User: The target is a protein-tyrosine-phosphatase from Halomonadaceae.

Target sequence: MTKRILVVCTGNICRSPVAAAMLQQGLADIEVTSAGLAAGQGGADQRIAALAQADGYDLSQHQARQLDRNLLINADLVLVMSAKQRQVIAQKWPEMLGKTLMFGMWRKDKPIDDRDIPDPYQRSDEVCRLVYDTIKTASFAWREKLKNTGNKSVW

Starting minibinder: DIIDIQKILAQEDFDVQIEDALNELIEYFKKEGDKKTLKKKLKKALKDPSLSPKVRKKIKKILKKL

Computed backbone of the complex, before any changes:
Amino acid sequence: MTKRILVVCTGNICRSPVAAAMLQQGLADIEVTSAGLAAGQGGADQRIAALAQADGYDLSQHQARQLDRNLLINADLVLVMSAKQRQVIAQKWPEMLGKTLMFGMWRKDKPIDDRDIPDPYQRSDEVCRLVYDTIKTASFAWREKLKNTGNKSVW
Amino acid sequence: DIIDIQKILAQEDFDVQIEDALNELIEYFKKEGDKKTLKKKLKKALKDPSLSPKVRKKIKKILKKL
């Protein structure tokens, strides 16, 4: 069976599209997609898409979509950008609690209770770059964790 | 190499994350004074097959004290 990861942010514009693309490139046997708690309109944020393209990630086909219960049911793992987003999911769909984790949970530069991925929406280009780099670091940590669980194939 | 998301979800580090989310849910409804809704949400959370035995036991213990 194909395993599925769903990456969630608020708008499905700035954070979750690029986070999903970064995870997908490192994980051939997993389908990684994204959605928004309150989805915006259109494609990925232009500044994020430009940074992503420079790193070899193509977001040009992304379209924002609304998170619903079916997307959550079909996911084996749900990754949110913030504790507030986790709380929204827990309040609306408490049956999804056991598979909903923080995308930034591996951030070593932050205390355990402060590992949100900030929202770059309408912030300076410098903040946008910082958020992009934070997502990149967190995505590589997730790739390592997900690969590590699958590395034992000696039979 | 088979990627096993279930092994990741069973790790104790993830129990801590899920316990944090559970605590946030509890605090939200306690602040609202809505124990009836909290009970309903916790019962629905127990329908999640992804919960570890440790977290499942914690939810059941909380339900007894509400």

All structures here are models, and each verdict on whether binding rises, falls or holds comes from computation, not measurement.

The first round tries L9R+L22F. The binder's L9, in helix 1, rests against target K99 and L101, and its L22, in helix 2, meets target L97. What happens?

Reply: The variant is predicted to bind far more weakly than the starting design, which remains the reference, the best so far. No reliable pose emerges. A charge beside the target's K99 and L101, or a bulky ring against its L97, could disrupt the nonpolar fit.

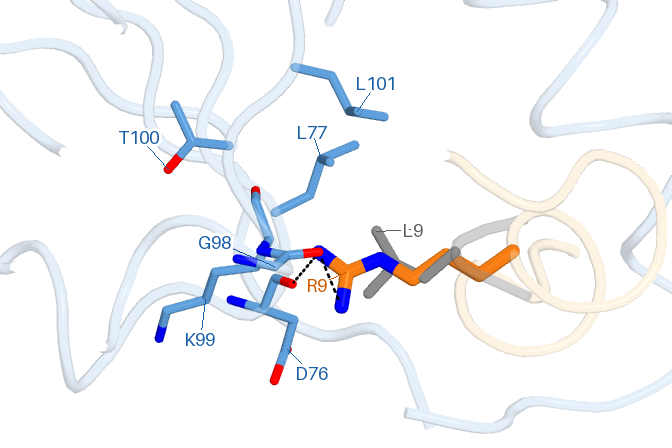
L9R near target K99 and L101, with the old side chain gray, the new one orange and target residues blue. In every panel, a dashed line is a polar contact in that particular model; some don't hold up in repeat predictions, and the text doesn't count them.

User: What about Q17D? In helix 2, binder Q17 hydrogen-bonds to target R86 through both side chain and backbone, and touches target M105.

Reply: It scores far below the reference, and its placement is uncertain. Although an acid might seem a natural partner for arginine, a shorter, charged side chain may be poorly suited to lying beside the target's nonpolar M105.

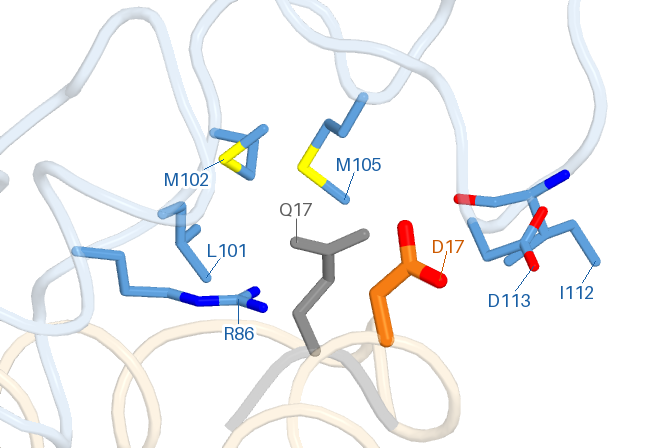
Q17D laid onto the earlier pose, near target R86, M102 and M105.

User: Binder D48, in the loop after helix 3, touches target E95 and hydrogen-bonds to the backbone of target G98. How does D48K fare?

Reply: The predicted effect is strongly negative, with no dependable binding arrangement. Lysine cannot accept a hydrogen bond as aspartate does, which probably matters more than any attraction to the target's E95.

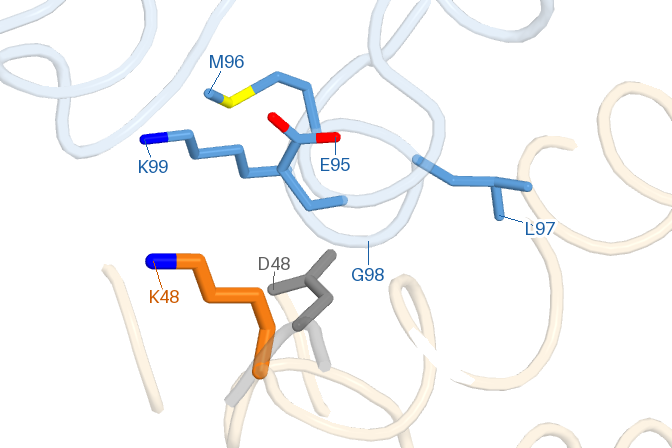
D48K beside target E95, L97 and G98.

User: Next is L25F+A45G. Binder L25, in helix 2, lies against target Q91, and binder A45, in helix 3, against target P94.

Reply: Binding is predicted to be much weaker, and the model cannot place the binder convincingly. Phenylalanine may crowd the interface, while glycine removes a methyl group and tends to loosen helices. Either could be responsible.

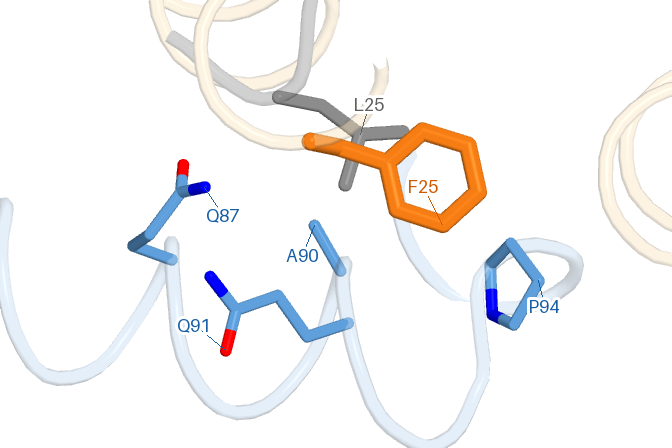
L25F near target Q87, A90 and Q91.

User: And I18V+K44R? Binder I18, in helix 2, contacts target L97, G98 and L101. Binder K44, in helix 3, touches target P94 and forms a salt bridge with E95.

Reply: This pair scores above the reference and replaces it. V18 keeps target L97 and G98 but lets go of L101, and binder F14 loses target W142. R44 retains the P94 contact and salt bridge, and adds a hydrogen bond to the backbone of target K92, despite approaching the like-charged target R69. Arginine's extra hydrogen-bond donors may explain the gain, though neither swap is tested alone.

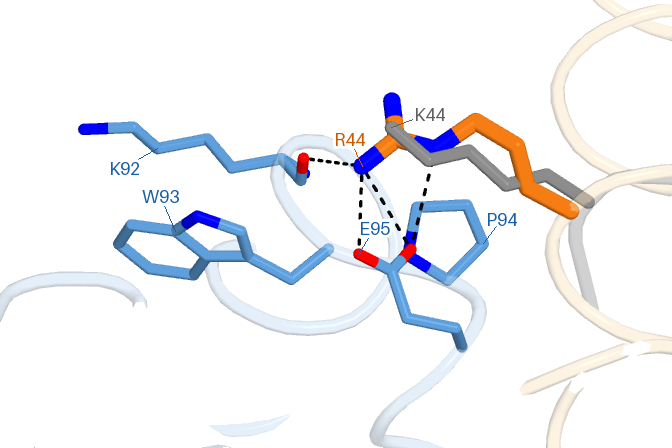
K44R among target K92, P94 and E95.

User: What does A45W+D48Y do? Binder A45 sits against target P94, and binder D48 engages target E95 and the backbone around G98.

Reply: It falls far below the reference, without a trustworthy pose. Large aromatic rings probably fit badly where small side chains approach the target closely, and the aspartate's carboxylate is gone too.

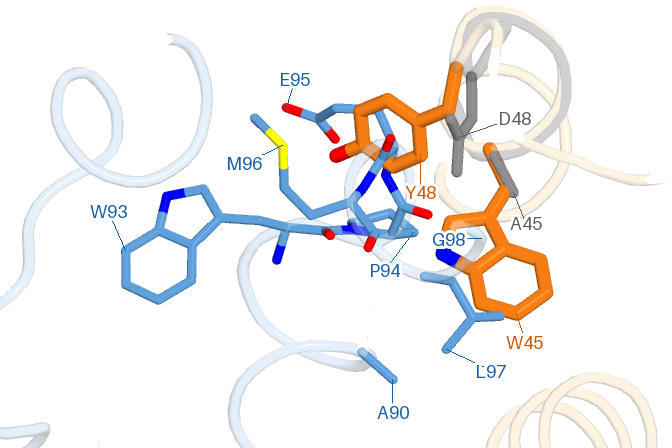
A45W+D48Y laid onto the earlier pose, near target P94, E95 and G98.

User: Binder I2, in the N-terminal loop, only grazes target N151. What comes of I2N?

Reply: It is predicted to bind more tightly and becomes the reference. N2 merely brushes target D29, T149, G150 and N151. Elsewhere, binder Q11 gains a hydrogen bond to target K145, and binder F14 reaches target W142 and K145, while binder I5 loses target L77 and binder Q17 loses its bond to the target's M102 backbone. A polar residue may suit this peripheral spot, with the benefit arising indirectly.

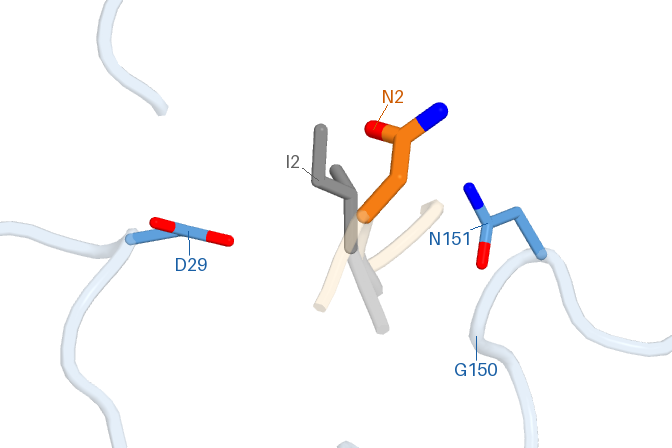
I2N near target D29, G150 and N151.

User: Now I3P+F29Y. Binder I3, in that same loop, nestles against target I30 and L146, while binder F29, in helix 2, has no lasting target contact.

Reply: The predicted effect is large and negative, and the pose shifts. P3 makes no stable contact, and Y29 just skims target Q91. The binder's Q11 and F14 lose target K145, and its L9 loses target K99. Removing a hydrophobic anchor is a plausible cause, though the swaps come together.

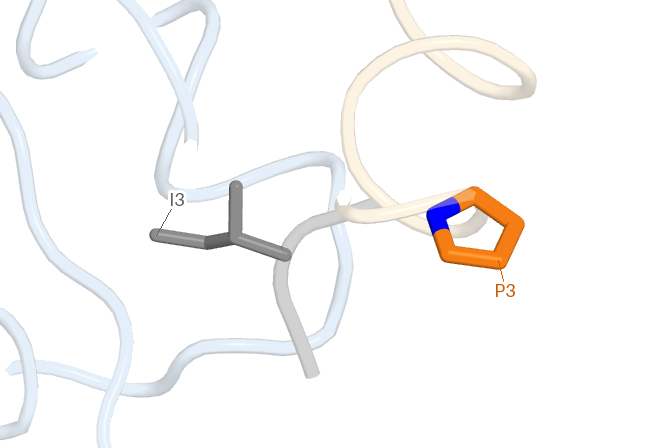
I3P with the old binder laid onto the new pose, and no target residue close enough to draw.

User: How about D4E+K41I? Binder D4, just before helix 1, lightly touches target T149. Binder K41, in helix 3, contacts target P94 and hydrogen-bonds to the backbone of Q91.

Reply: Much weaker binding is predicted. E4 finds no regular partner, and I41 keeps target P94 but cannot donate the hydrogen bond. Binder F29 gains target Q91, but binder I3 leaves target I30 and L146, and binder Q11 leaves target K145. Losses in either region could account for the drop.

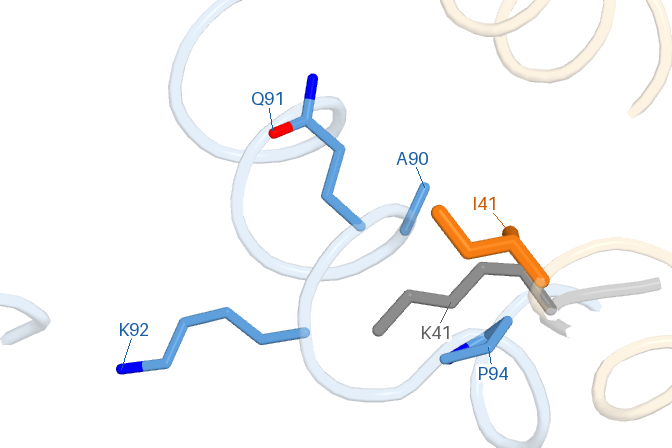
K41I beside target Q91, K92 and P94.

User: The next round is I5L+E24A. Binder I5, in helix 1, touches target K3 and D76, and binder E24, in helix 2, forms a salt bridge with target R86.

Reply: It scores below the reference. L5 only grazes target D76 and L77, and A24 trades the salt bridge for a faint touch on target Q87. Binder I3, L9 and Q11 also lose target I30, K99 and K145, respectively. Both the missing charge pair and a looser helix 1 may contribute.

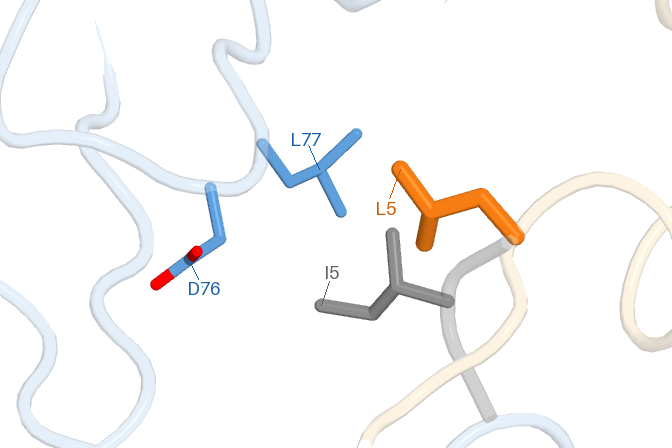
I5L near target D76 and L77, with the old binder laid onto the new pose.

User: What of I5Y+D48K? Binder I5 meets target K3 and D76, while binder D48 touches target E95 and hydrogen-bonds to the backbone of L97 and G98.

Reply: This variant is predicted to bind far more weakly. Y5 reaches target D76, L77 and W155, but binder I8, L9 and Q11 lose target L146, K99 and K145. K48 still touches target E95, without the backbone bonds. D48K already scored poorly alone, so the tyrosine's share is unclear.

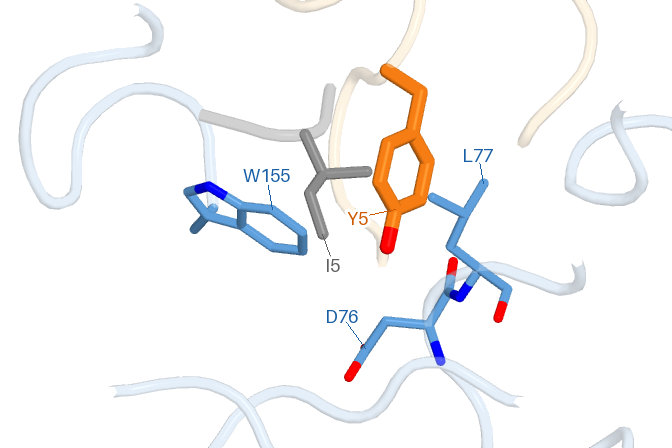
I5Y near target D76, L77 and W155, with the old binder laid onto the new pose.

User: And K41R+L51S? Binder K41 bonds to the target's Q91 backbone and touches P94. Binder L51, in the loop after helix 3, brushes target L97 and G98.

Reply: The score lands far below the reference. R41 preserves the lysine's contacts, and S51 faintly touches target E95. Helix 1 gains contacts with target L77 and L101, but binder F14 loses target W142 and K145, and binder Q11 also loses K145. The leucine might support the binder's own fold, but the local contacts do not explain so large a drop.

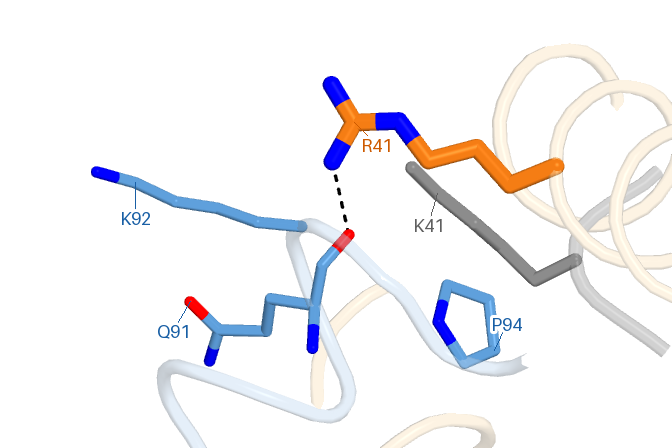
K41R beside target Q91, K92 and P94.

User: What does I5T do alone, in place of the isoleucine touching target K3 and D76?

Reply: The predicted effect is strongly negative. The binder adopts a different pose, with T5 against target V88. Threonine is branched like isoleucine but smaller and polar, so hydrophobic bulk here probably helps seat helix 1.

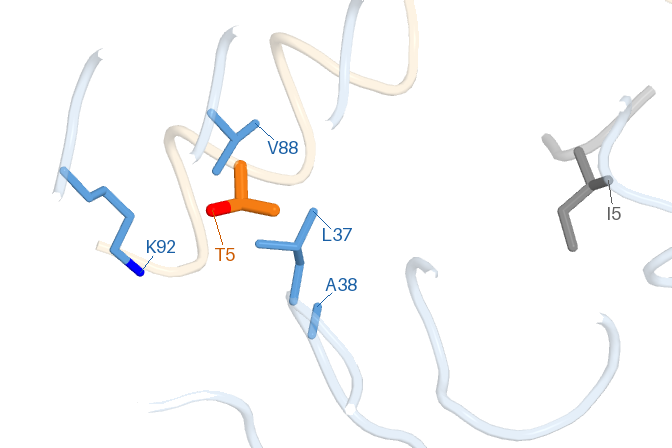
I5T near target L37, V88 and K92, with the old binder laid onto the new pose.

User: Consider K41N+S50D. Binder K41 engages the target's Q91 backbone and P94, and binder S50, in the loop after helix 3, rests on target G98.

Reply: Predicted binding is weaker. N41 keeps the same contacts, and D50 touches target G98 and K99. Binder D4 and K7 gain target T149, but binder Q11 and F14 lose target K145, and binder L22 loses target L97. Those distant losses may matter, since the swapped positions show no obvious defect.

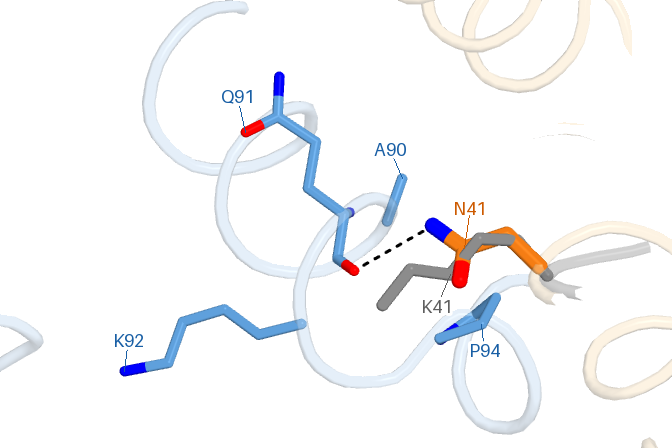
K41N near target A90, Q91 and P94.

User: Binder D20, in helix 2, makes only glancing contact with target R86. What about D20R?

Reply: It scores about level with the reference, which stays in place. R20 brings a like charge near target R86. Binder I5 gains target L77, while binder Q17 loses target L101 and M105. The position seems tolerant, perhaps because water screens the repulsion.

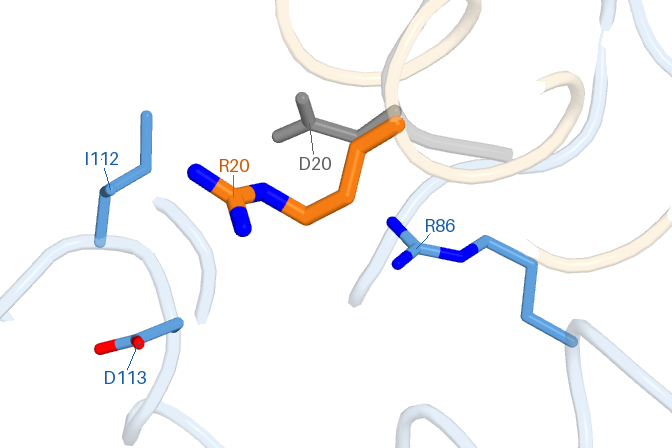
D20R near target R86, I112 and D113.

User: How does I5N+D48L do? Binder I5 contacts target K3 and D76, and binder D48 contacts target E95 and the backbone of L97 and G98.

Reply: It is predicted to bind much more weakly, and no credible pose is found. One swap makes a hydrophobic position polar and the other removes a hydrogen-bond acceptor. Both echo earlier losses, so either could be the cause.

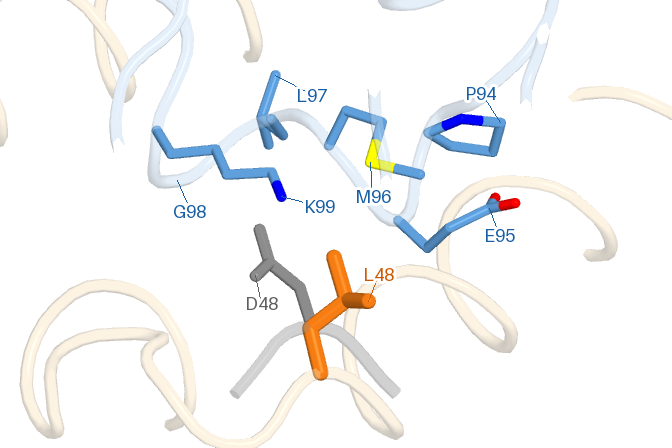
D48L laid onto the earlier pose, near target E95, L97 and G98.

User: Then I8L+F29Y. Binder I8, in helix 1, lies against target L146 and T149, and binder F29 has no persistent partner on the target.

Reply: The predicted effect is positive, making this the new reference. L8 settles against target K145 and L146, and Y29 skims target Q91. The backbone of binder D4 gains a hydrogen bond to target T149, and binder I5 regains target L77. Leucine favors helices and may seat this one better, though its effect is not isolated. Since F29Y is tolerated here, I3P looks the likelier cause of that earlier drop.

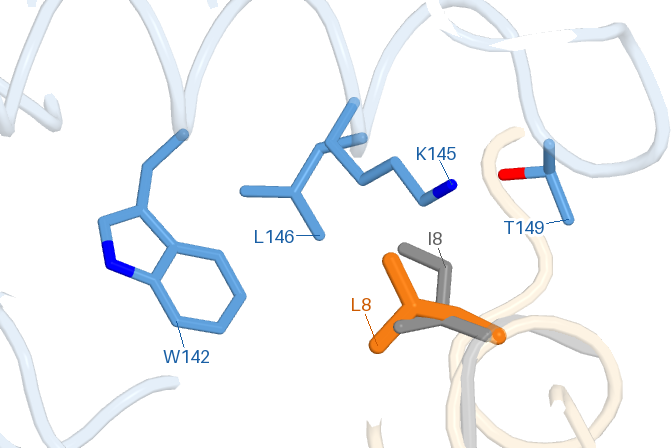
I8L among target W142, K145, L146 and T149.

User: What does Q17D do on this reference? Binder Q17 hydrogen-bonds to target R86 and touches target L101 and M105.

Reply: It scores below the reference. D17 keeps its backbone bond to target R86 and adds a salt bridge there. It also touches target L101 and M102, bonding to the latter's backbone, but loses M105. Binder I5 loses target L77, and binder L25 loses target A90. The cost of partly burying a charge may outweigh the new bonds, which would fit both trials of this swap.

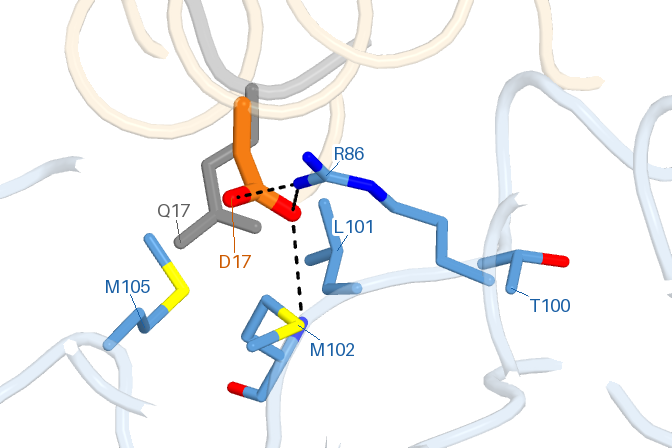
Q17D near target R86, L101, M102 and M105.

User: Which design comes out best, and what does this target want?

Reply: The best carries I2N+I8L+I18V+F29Y+K44R. It is predicted to bind far more tightly than the start, with a confidently modelled interface.

Final sequence: DNIDIQKLLAQEDFDVQVEDALNELIEYYKKEGDKKTLKKKLKRALKDPSLSPKVRKKIKKILKKL

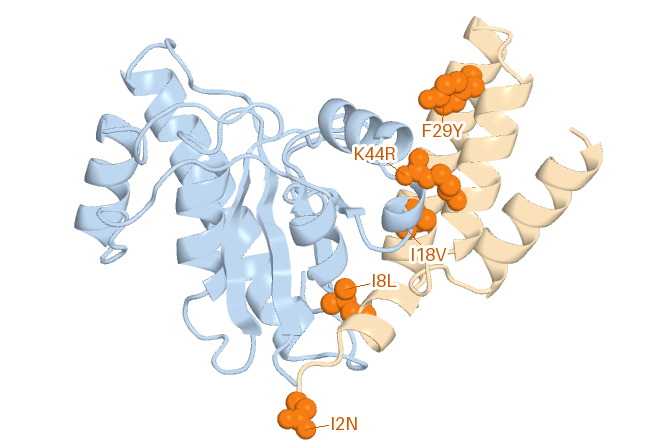
The final complex, with the target pale blue, the binder pale orange and side chains that differ from the start as orange spheres.

The predictions favor a hydrophobic strip on the binder: I3 against target I30 and L146, I5 by target K3, D76 and L77, L8 against target K145 and L146, L9 by target K99, and V18 and L22 against target L97. Binder F14, never swapped, lies among target L101, M105, W106, W142 and K145. Binder Q11 also bonds to K145, a link that many lower-scoring variants lose.

They also favor specific polar partners. Target R86 is best served by neutral Q17 and acidic E24 on the binder. The target's stretch from Q91 to G98 offers backbone groups to the binder's donors K41 and R44 and its acceptor D48, with R44 also pairing with target E95. A small A45 fits against target P94. At the edges, binder position 2 prefers asparagine to isoleucine, and position 20 accepts either charge.

The clearest things to avoid, each tested alone, are threonine at binder position 5, aspartate at 17 and lysine at 48. Paired swaps argue less firmly against proline at 3, arginine at 9, aromatic rings at 22, 25, 45 or 48, and removing the acid at 24.